Mutations at a nanobody interface with an anti-sigma factor antagonist

The target is a bacterial anti-sigma factor antagonist.

Target sequence: MELITEKQSEVVVFKLKGRLDALTAPEFEQKCLKWLETGESRFAVDLGELEYISSAGIRSILLIAKRLKAQDGGLAFSRISGMVEKVFNIAGIYSLFPMCASLDEAAAQLKP

Starting nanobody, numbered sequentially along the chain: EVQLVESGGGLVQAGGSLRLSCVASGIDIYGDPLAWYRQPPGNERDWVATIWPDRTVYADSVKGRFTVSRDNAKNTLYLQMNSLEPEDTATYYCWDSHNHIWGQGTLVTVSS

Co-folded model of the target and the binder:
Amino acid sequence: MELITEKQSEVVVFKLKGRLDALTAPEFEQKCLKWLETGESRFAVDLGELEYISSAGIRSILLIAKRLKAQDGGLAFSRISGMVEKVFNIAGIYSLFPMCASLDEAAAQLKP
Amino acid sequence: EVQLVESGGGLVQAGGSLRLSCVASGIDIYGDPLAWYRQPPGNERDWVATIWPDRTVYADSVKGRFTVSRDNAKNTLYLQMNSLEPEDTATYYCWDSHNHIWGQGTLVTVSS
């Protein structure tokens, strides 16, 4: 999995490429925890190049979402499609998050 | 059979106003998050605004000048654009996140 992350204004952006599974979820979690330690609580995650997500990936997303909510923040996604979208729907979590066509839209949804 | 069709674009002088329409067919758009995007000549598609059942969110560049509304009887999304500036020149698209569809676009040209 390739992962790019940076702070853009009031929101931290993640761009994921490849697979989010038991092998790669720890890297995603570590990056999220590092941002949480600096006081960031609003994450926008672009899924446009993510090809696969496992149950381990879903659990990591839910863990991070819970941590962000505990700090009065949140999690939003952009460009979900294909098999990843199907997995979100099957897991019953698609409606829990803002689903956007761009990172700019996702970041705007997270602003108070 | 699901379609979004934008209309109302044209040539307008700076300071002027224009109302765009996005007519949906094959779906009921009442409950869907719907968005307006725009693509300036030679540039990427930029987010403009998103309407949810309970709120509307705008990009900073259009806030206070543009208003999104919905007419359920006509299954139509509107974009009211006021105080137009030359940088608002773009092809405007509507997007439905639930069905993952774009319209074909309508061109707005703002002359100085």
């Amino acid at each position: 999995m390739e992962l790019i992350t940076e702070k853009q204004s009031e929101v931290v952006v993640f761009k994921l490429k490849g697979r989010l599974d038991a092998l790669t979820a720890p890297e995603f979690e570590q990056k999220c925890l590092k941002w949480l330690e600096t006081g960031e609580s609003r994450f926008a995650v672009d899924l446009g190049e993510l090809e696969y997500i496992s149950s381990a990936g879903i659990r990591s997303i839910l863990l991070i979402a819970k941590r962000l909510k505990a700090q009065d923040g949140g999690l939003a996604f952009s460009r979900i499609s294909g098999m990843v979208e199907k997995v979100f729907n099957i897991a019953g979590i698609y409606s829990l998050f803002p689903m956007c066509a761009s990172l700019d839209e996702a970041a705007a949804q997270l602003k108070p | 059979e699901v379609q979004l069709v934008e209309s109302g674009g044209g040539l307008v002088q700076a300071g002027g106003s224009l109302r765009l329409s996005c007519v949906a067919s094959g779906i009921d758009i009442y409950g869907d998050p719907l968005a307006w995007y725009r693509q300036p000549p030679g540039n990427e598609r930029d987010w403009v605004a998103t309407i949810w059942p309970d709120r509307t969110v705008y990009a900073d560049s259009v806030k206070g000048r543009f208003t999104v509304s919905r007419d359920n009887a006509k299954n139509t999304l509107y974009l009211q654009m006021n105080s137009l500036e030359p940088e608002d020149t773009a092809t405007y698209y509507c997007w439905d996140s639930h069905n993952h569809i774009w319209g074909q676009g309508t061109l707005v040209t703002v002359s100085s």

All structures and binding outcomes here are computed predictions, not experimental measurements.

A35I is predicted to weaken binding to the target. The binder's Ala35, in CDR1, only grazes target Glu105, and the isoleucine mutant has no reliable docked structure. A branched hydrocarbon may crowd the glutamate. The starting design remains the incumbent, the best design so far.

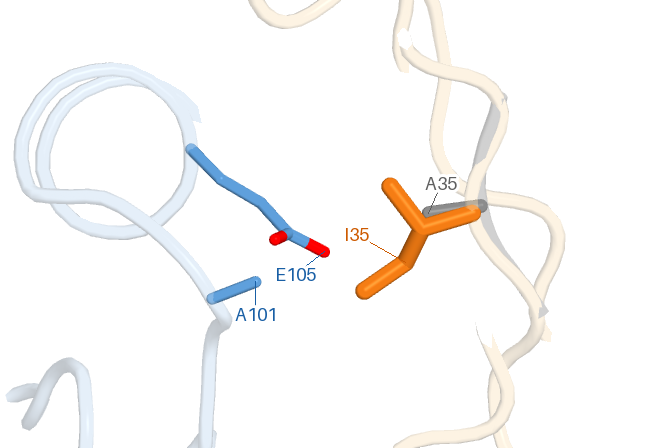
A35I overlaid on the earlier pose, with the old side chain gray, the new one orange and target Ala101 and Glu105 blue. Throughout, dashed lines are the polar contacts of just the one model drawn; only those that persist from model to model count as bonds in the text.

Predicted binding deteriorates after T50I/R55Y, and the pair is dropped. In CDR2, Thr50 hydrogen-bonds to target Glu105, while Arg55 brushes target Gln109. Isoleucine lacks the hydroxyl for that bond, but with two mutations and an uncertain pose, the cause is unresolved.

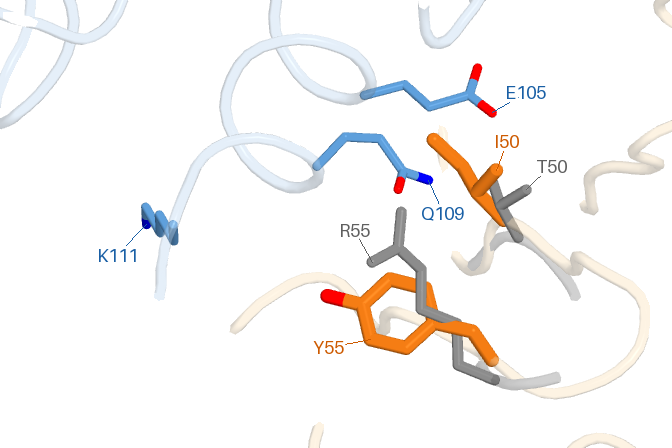
T50I/R55Y overlaid on the earlier pose, near target Glu105, Gln109 and Lys111.

R55T alone reduces predicted binding and is also discarded. Arg55's faint contact with target Gln109 hardly explains why the mutant cannot be placed reliably. Its positive charge may suit this acidic region of the target.

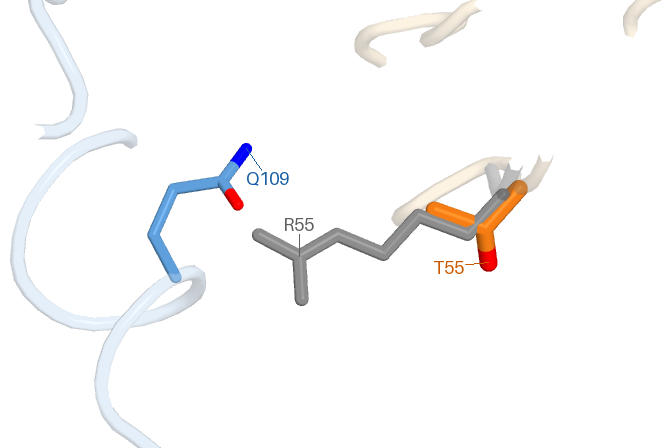
R55T overlaid on the earlier pose, beside target Gln109.

Under D32Q/V57L, the modelled interface becomes stronger, and this mutant becomes the incumbent. CDR1 position 32 makes no lasting contact with either side chain. In CDR2, Val57 rests against target Ala108, and the longer leucine reaches Gln109 as well. Wider coverage of this helix is a plausible cause, although removing Asp32's charge could also contribute.

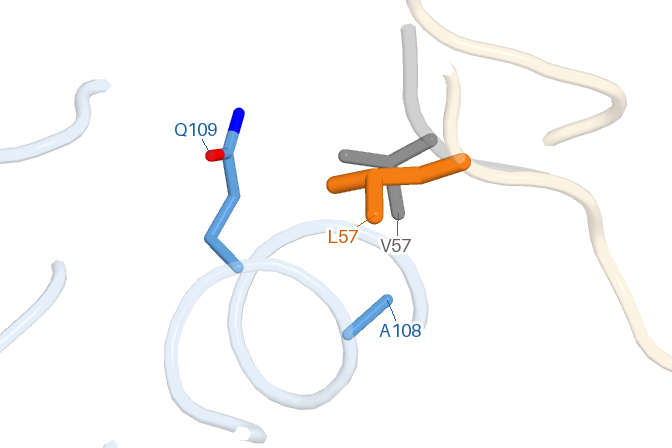
V57L beside target Ala108 and Gln109.

The sequence containing H100N is predicted to bind much more tightly and is carried forward. His100, in CDR3, lies against target Ile80 and Glu85. Asparagine stays against Glu85 and hydrogen-bonds both to it and to the Ile80 backbone. Its compact amide, which can donate and accept hydrogen bonds, appears well matched to the space between these partners.

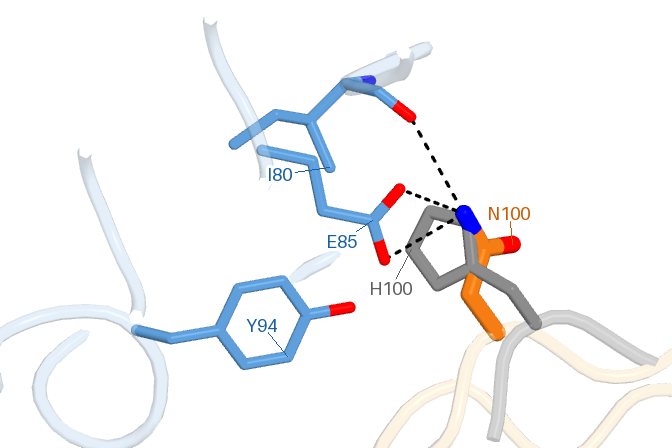
H100N with target Ile80, Glu85 and Tyr94.

H98A leaves predicted binding essentially unchanged, so the incumbent stands. Histidine and alanine at this CDR3 position both just skim target Tyr94, suggesting that the ring contributes little.

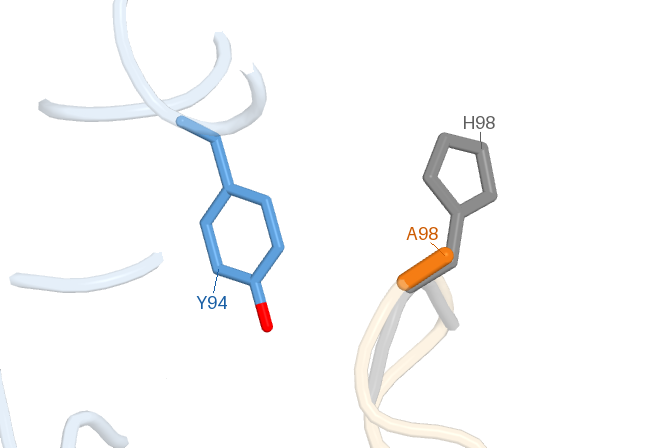
H98A near target Tyr94.

Predicted binding deteriorates sharply after L57T/W95Y, and neither mutation is kept. Thr57 exchanges leucine's packing on target Ala108 and Gln109 for a hydrogen bond to Gln109. In CDR3, Trp95 spans target Met99, Cys100 and Ala101, whereas tyrosine covers only Ala101. Elsewhere, binder Trp52 meets target Pro98 and binder Ser97 bonds to the Met99 backbone, but Asn100 stops packing against target Glu85. The new contacts apparently cannot offset the lost ones.

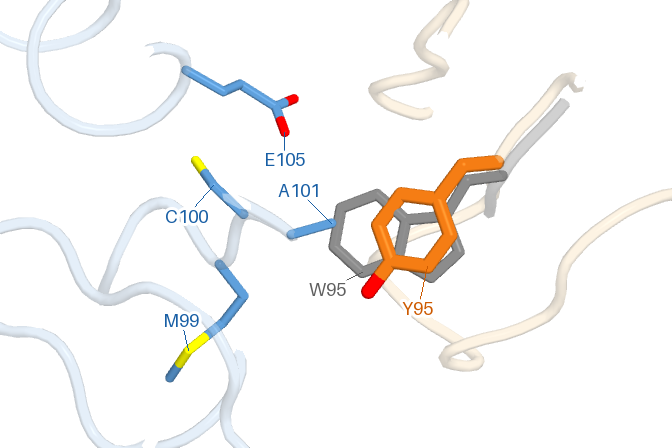
W95Y with target Met99, Cys100, Ala101 and Glu105.

R55A/W95F/H98D greatly reduces predicted binding and is rejected. The mutations remove Arg55's charge, shrink the ring that covers target Met99 to Ala101, and put an acid near target Tyr94. No dependable complex emerges, and their effects cannot be separated.

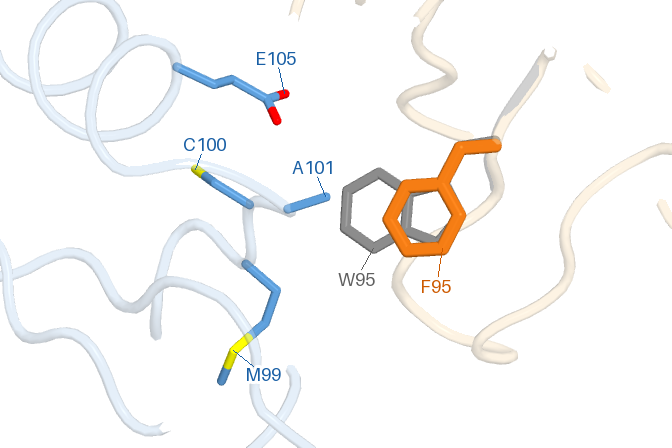
W95F overlaid on the earlier pose, with target Met99, Cys100, Ala101 and Glu105.

Under T50K/W95I/N100R, the modelled interface becomes far weaker, leaving the incumbent in place. Long cations replace the small polar residues that bond to target Glu105 and Glu85, and position 95 loses its aromatic surface. Opposite charges might seem attractive, but fit may matter more here. Without a credible pose, that remains conjecture.

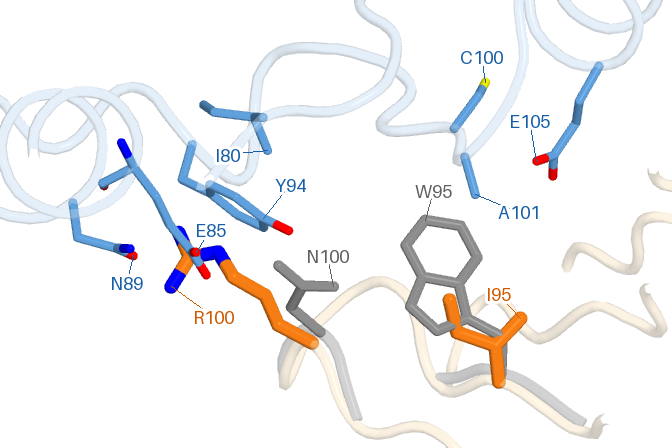
N100R and W95I overlaid on the earlier pose, with target residues including Ile80, Glu85, Cys100 and Ala101.

The sequence containing W95Y/H98A is predicted to bind about as tightly as the incumbent and is not adopted. Tyr95 again covers only target Ala101, perhaps compensated by binder Ser97's bond to the Met99 backbone, while Ala98 still skims target Tyr94. Since H98A alone is neutral, tyrosine seems tolerable here. This points to L57T, alone or in combination, as the likelier liability in L57T/W95Y.

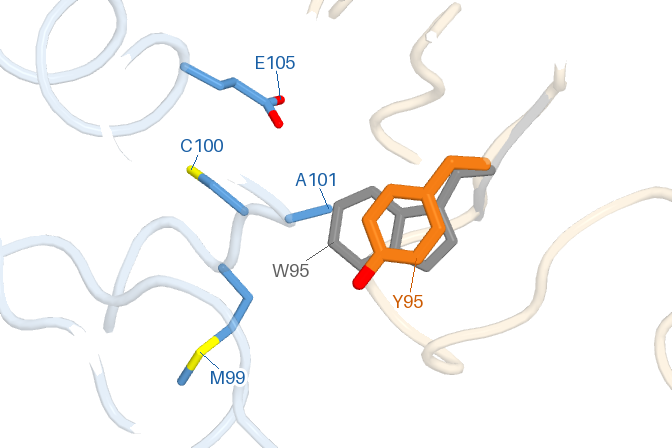
W95Y beside target Met99, Cys100, Ala101 and Glu105.

T50V/L57W/N100S is predicted to weaken binding severely and is set aside. Valine cannot reproduce Thr50's hydrogen bond to target Glu105, serine may be too short to bridge target Ile80 and Glu85, and tryptophan adds considerable bulk over target Ala108. The mutant's placement is uncertain, and any of these could be responsible.

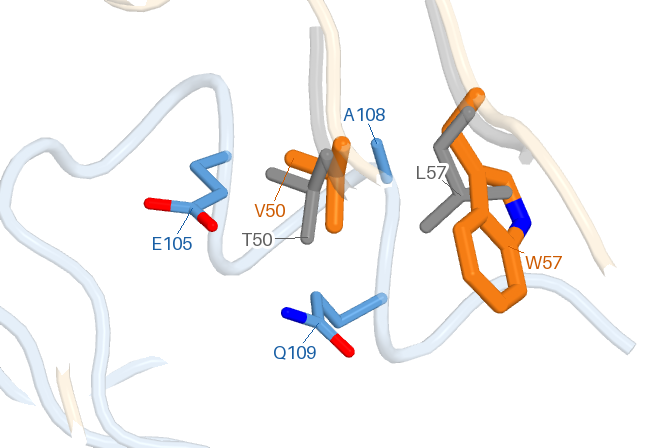
L57W and T50V overlaid on the earlier pose, with target Glu105, Ala108 and Gln109.

Predicted binding falls steeply after L57N/N100R, so the incumbent is retained. Asn57 still touches target Ala108 but loses Gln109. Arg100 keeps the bond to the target's Ile80 backbone and forms a salt bridge with Glu85. Binder Thr50 gains packing on target Glu105, while Ser97 loses it on Met99. The salt bridge does not rescue the mutant, whether the cost lies in a polar residue at 57 or a long, flexible one at 100.

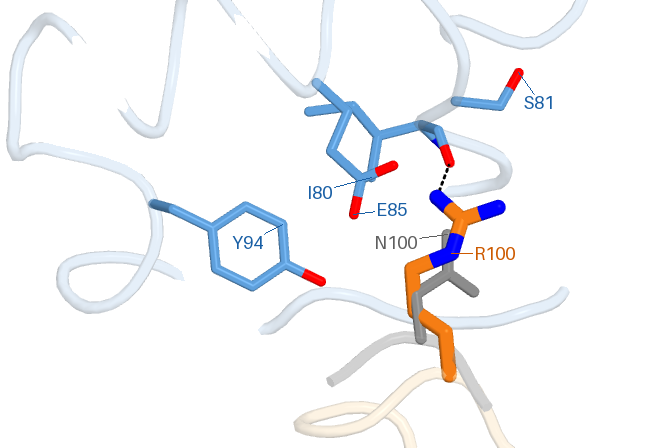
N100R with target Ile80, Ser81, Glu85 and Tyr94.

G31L/W52R/L57F boosts predicted binding and yields a new incumbent. CDR1 position 31 has no persistent target contact before or after. In CDR2, Arg52 preserves tryptophan's hydrogen bond to target Gln109 but not its packing, and Phe57 lies on Ala108 and Gln109 as leucine does. Binder Arg55 now bonds to the backbone of target Lys111. That bond, the broader ring and the added positive charge could each help, but none is tested alone.

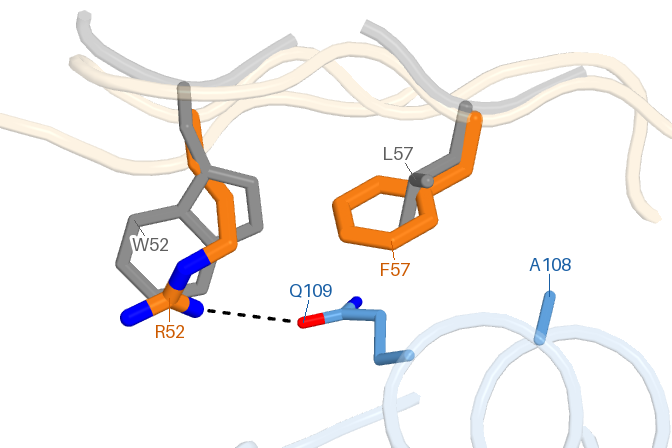
L57F and W52R beside target Ala108 and Gln109.

Under P53L/F57T/W95Y, the modelled interface becomes weaker, and the mutations are discarded. CDR2 position 53 forms no stable contact either way. Thr57 again trades packing for a hydrogen bond to target Gln109, while Arg52 loses its own bond to that residue. Tyr95 retreats to target Ala101. Binder Thr50 gains packing on Glu105 and Gln109, and Ser97 bonds to the Met99 backbone. The result fits a preference for a hydrophobic residue at 57, though losing the proline may also matter.

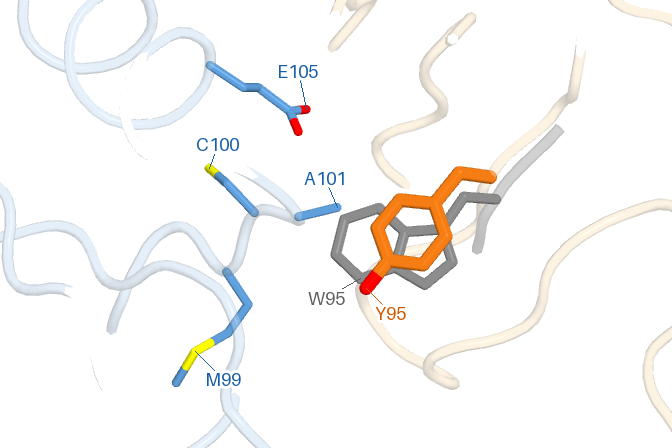
W95Y against target Met99, Cys100, Ala101 and Glu105.

The sequence containing L31K/P33M/W95Y is predicted to bind more loosely and is not kept. Position 31 still lacks a steady contact. In CDR1, Met33 reaches further than proline but only grazes target Met99, Cys100, Glu105 and Gln109. Tyr95 shows its usual narrower footprint, accompanied by Ser97's bond to the Met99 backbone. These contacts do not clearly explain the decline.

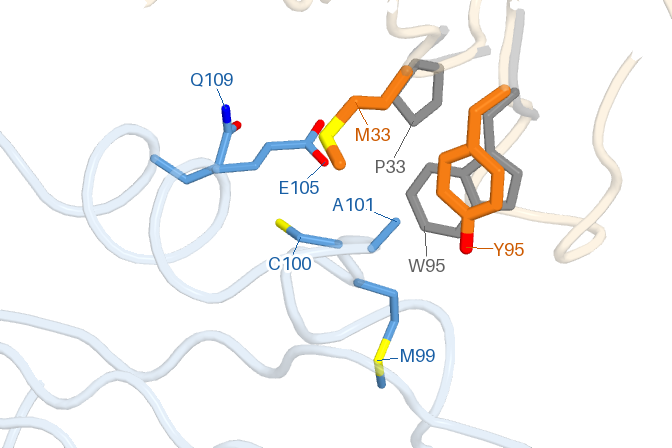
W95Y and P33M with target Met99, Cys100, Ala101, Glu105 and Gln109.

P33M alone leaves predicted binding about the same, and the incumbent stays. Unlike proline, methionine settles against target Cys100 and Gln109. Binder Thr50 gains packing on target Glu105, and Ser97 swaps packing on Met99 for a backbone hydrogen bond. Additional contact thus need not bring a benefit. The preceding mutant's loss probably involves L31K, W95Y or their interplay with Met33.

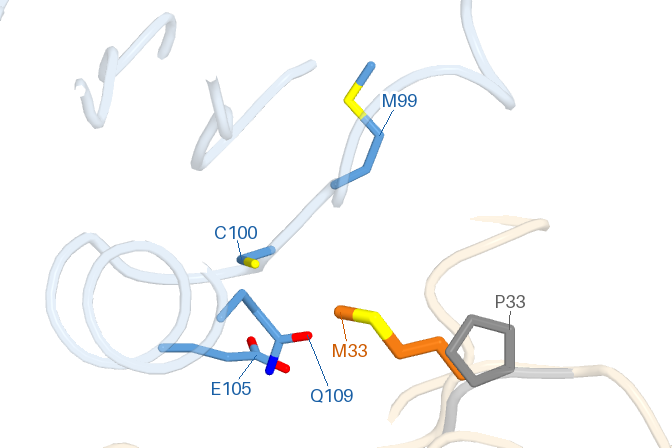
P33M with target Met99, Cys100, Glu105 and Gln109.

The best design overall is therefore the G31L/W52R/L57F mutant, which differs from the start by G31L/D32Q/W52R/V57F/H100N. Its interface is modelled with confidence, and its predicted binding is far better than the starting design's.

Final sequence: EVQLVESGGGLVQAGGSLRLSCVASGIDIYLQPLAWYRQPPGNERDWVATIRPDRTFYADSVKGRFTVSRDNAKNTLYLQMNSLEPEDTATYYCWDSHNNIWGQGTLVTVSS

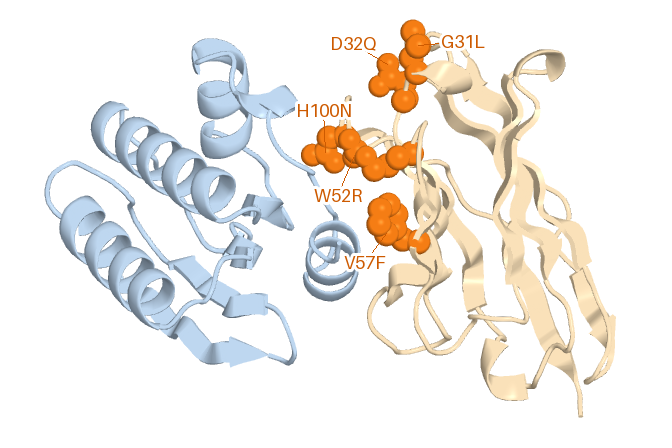
The final complex, with the target pale blue, the binder pale orange and side chains that differ from the start as orange spheres.

Against this target, the predictions favor compact hydrogen-bonding groups at the glutamates and hydrophobic cover nearby. The clearest preference is for asparagine at binder position 100, linking the target's Ile80 backbone and Glu85. Target Glu105 takes hydrogen bonds from binder Thr50 and framework Tyr37, which also engages Ala101 and Ser102. Leucine or phenylalanine at binder position 57 suits target Ala108 and Gln109, with Arg52 bonding to Gln109 and Arg55 to the Lys111 backbone. Binder Trp95 covers target Met99 to Ala101, although tyrosine can be tolerated, and neighboring Ser97 engages target Tyr94 and Met99. Framework Trp47, on target Asp104, Glu105 and Ala108, and Trp102, on Ala101, complete the interface, but like Tyr37 they are never varied.

The predictions argue against isoleucine at binder position 35 and against replacing Arg55. Mutants that replace Thr50 or Asn100, or put a small polar residue at 57, also fare worse, although each carries other mutations. An extra hydrogen bond or salt bridge offers no assurance of better predicted binding when packing is lost alongside it.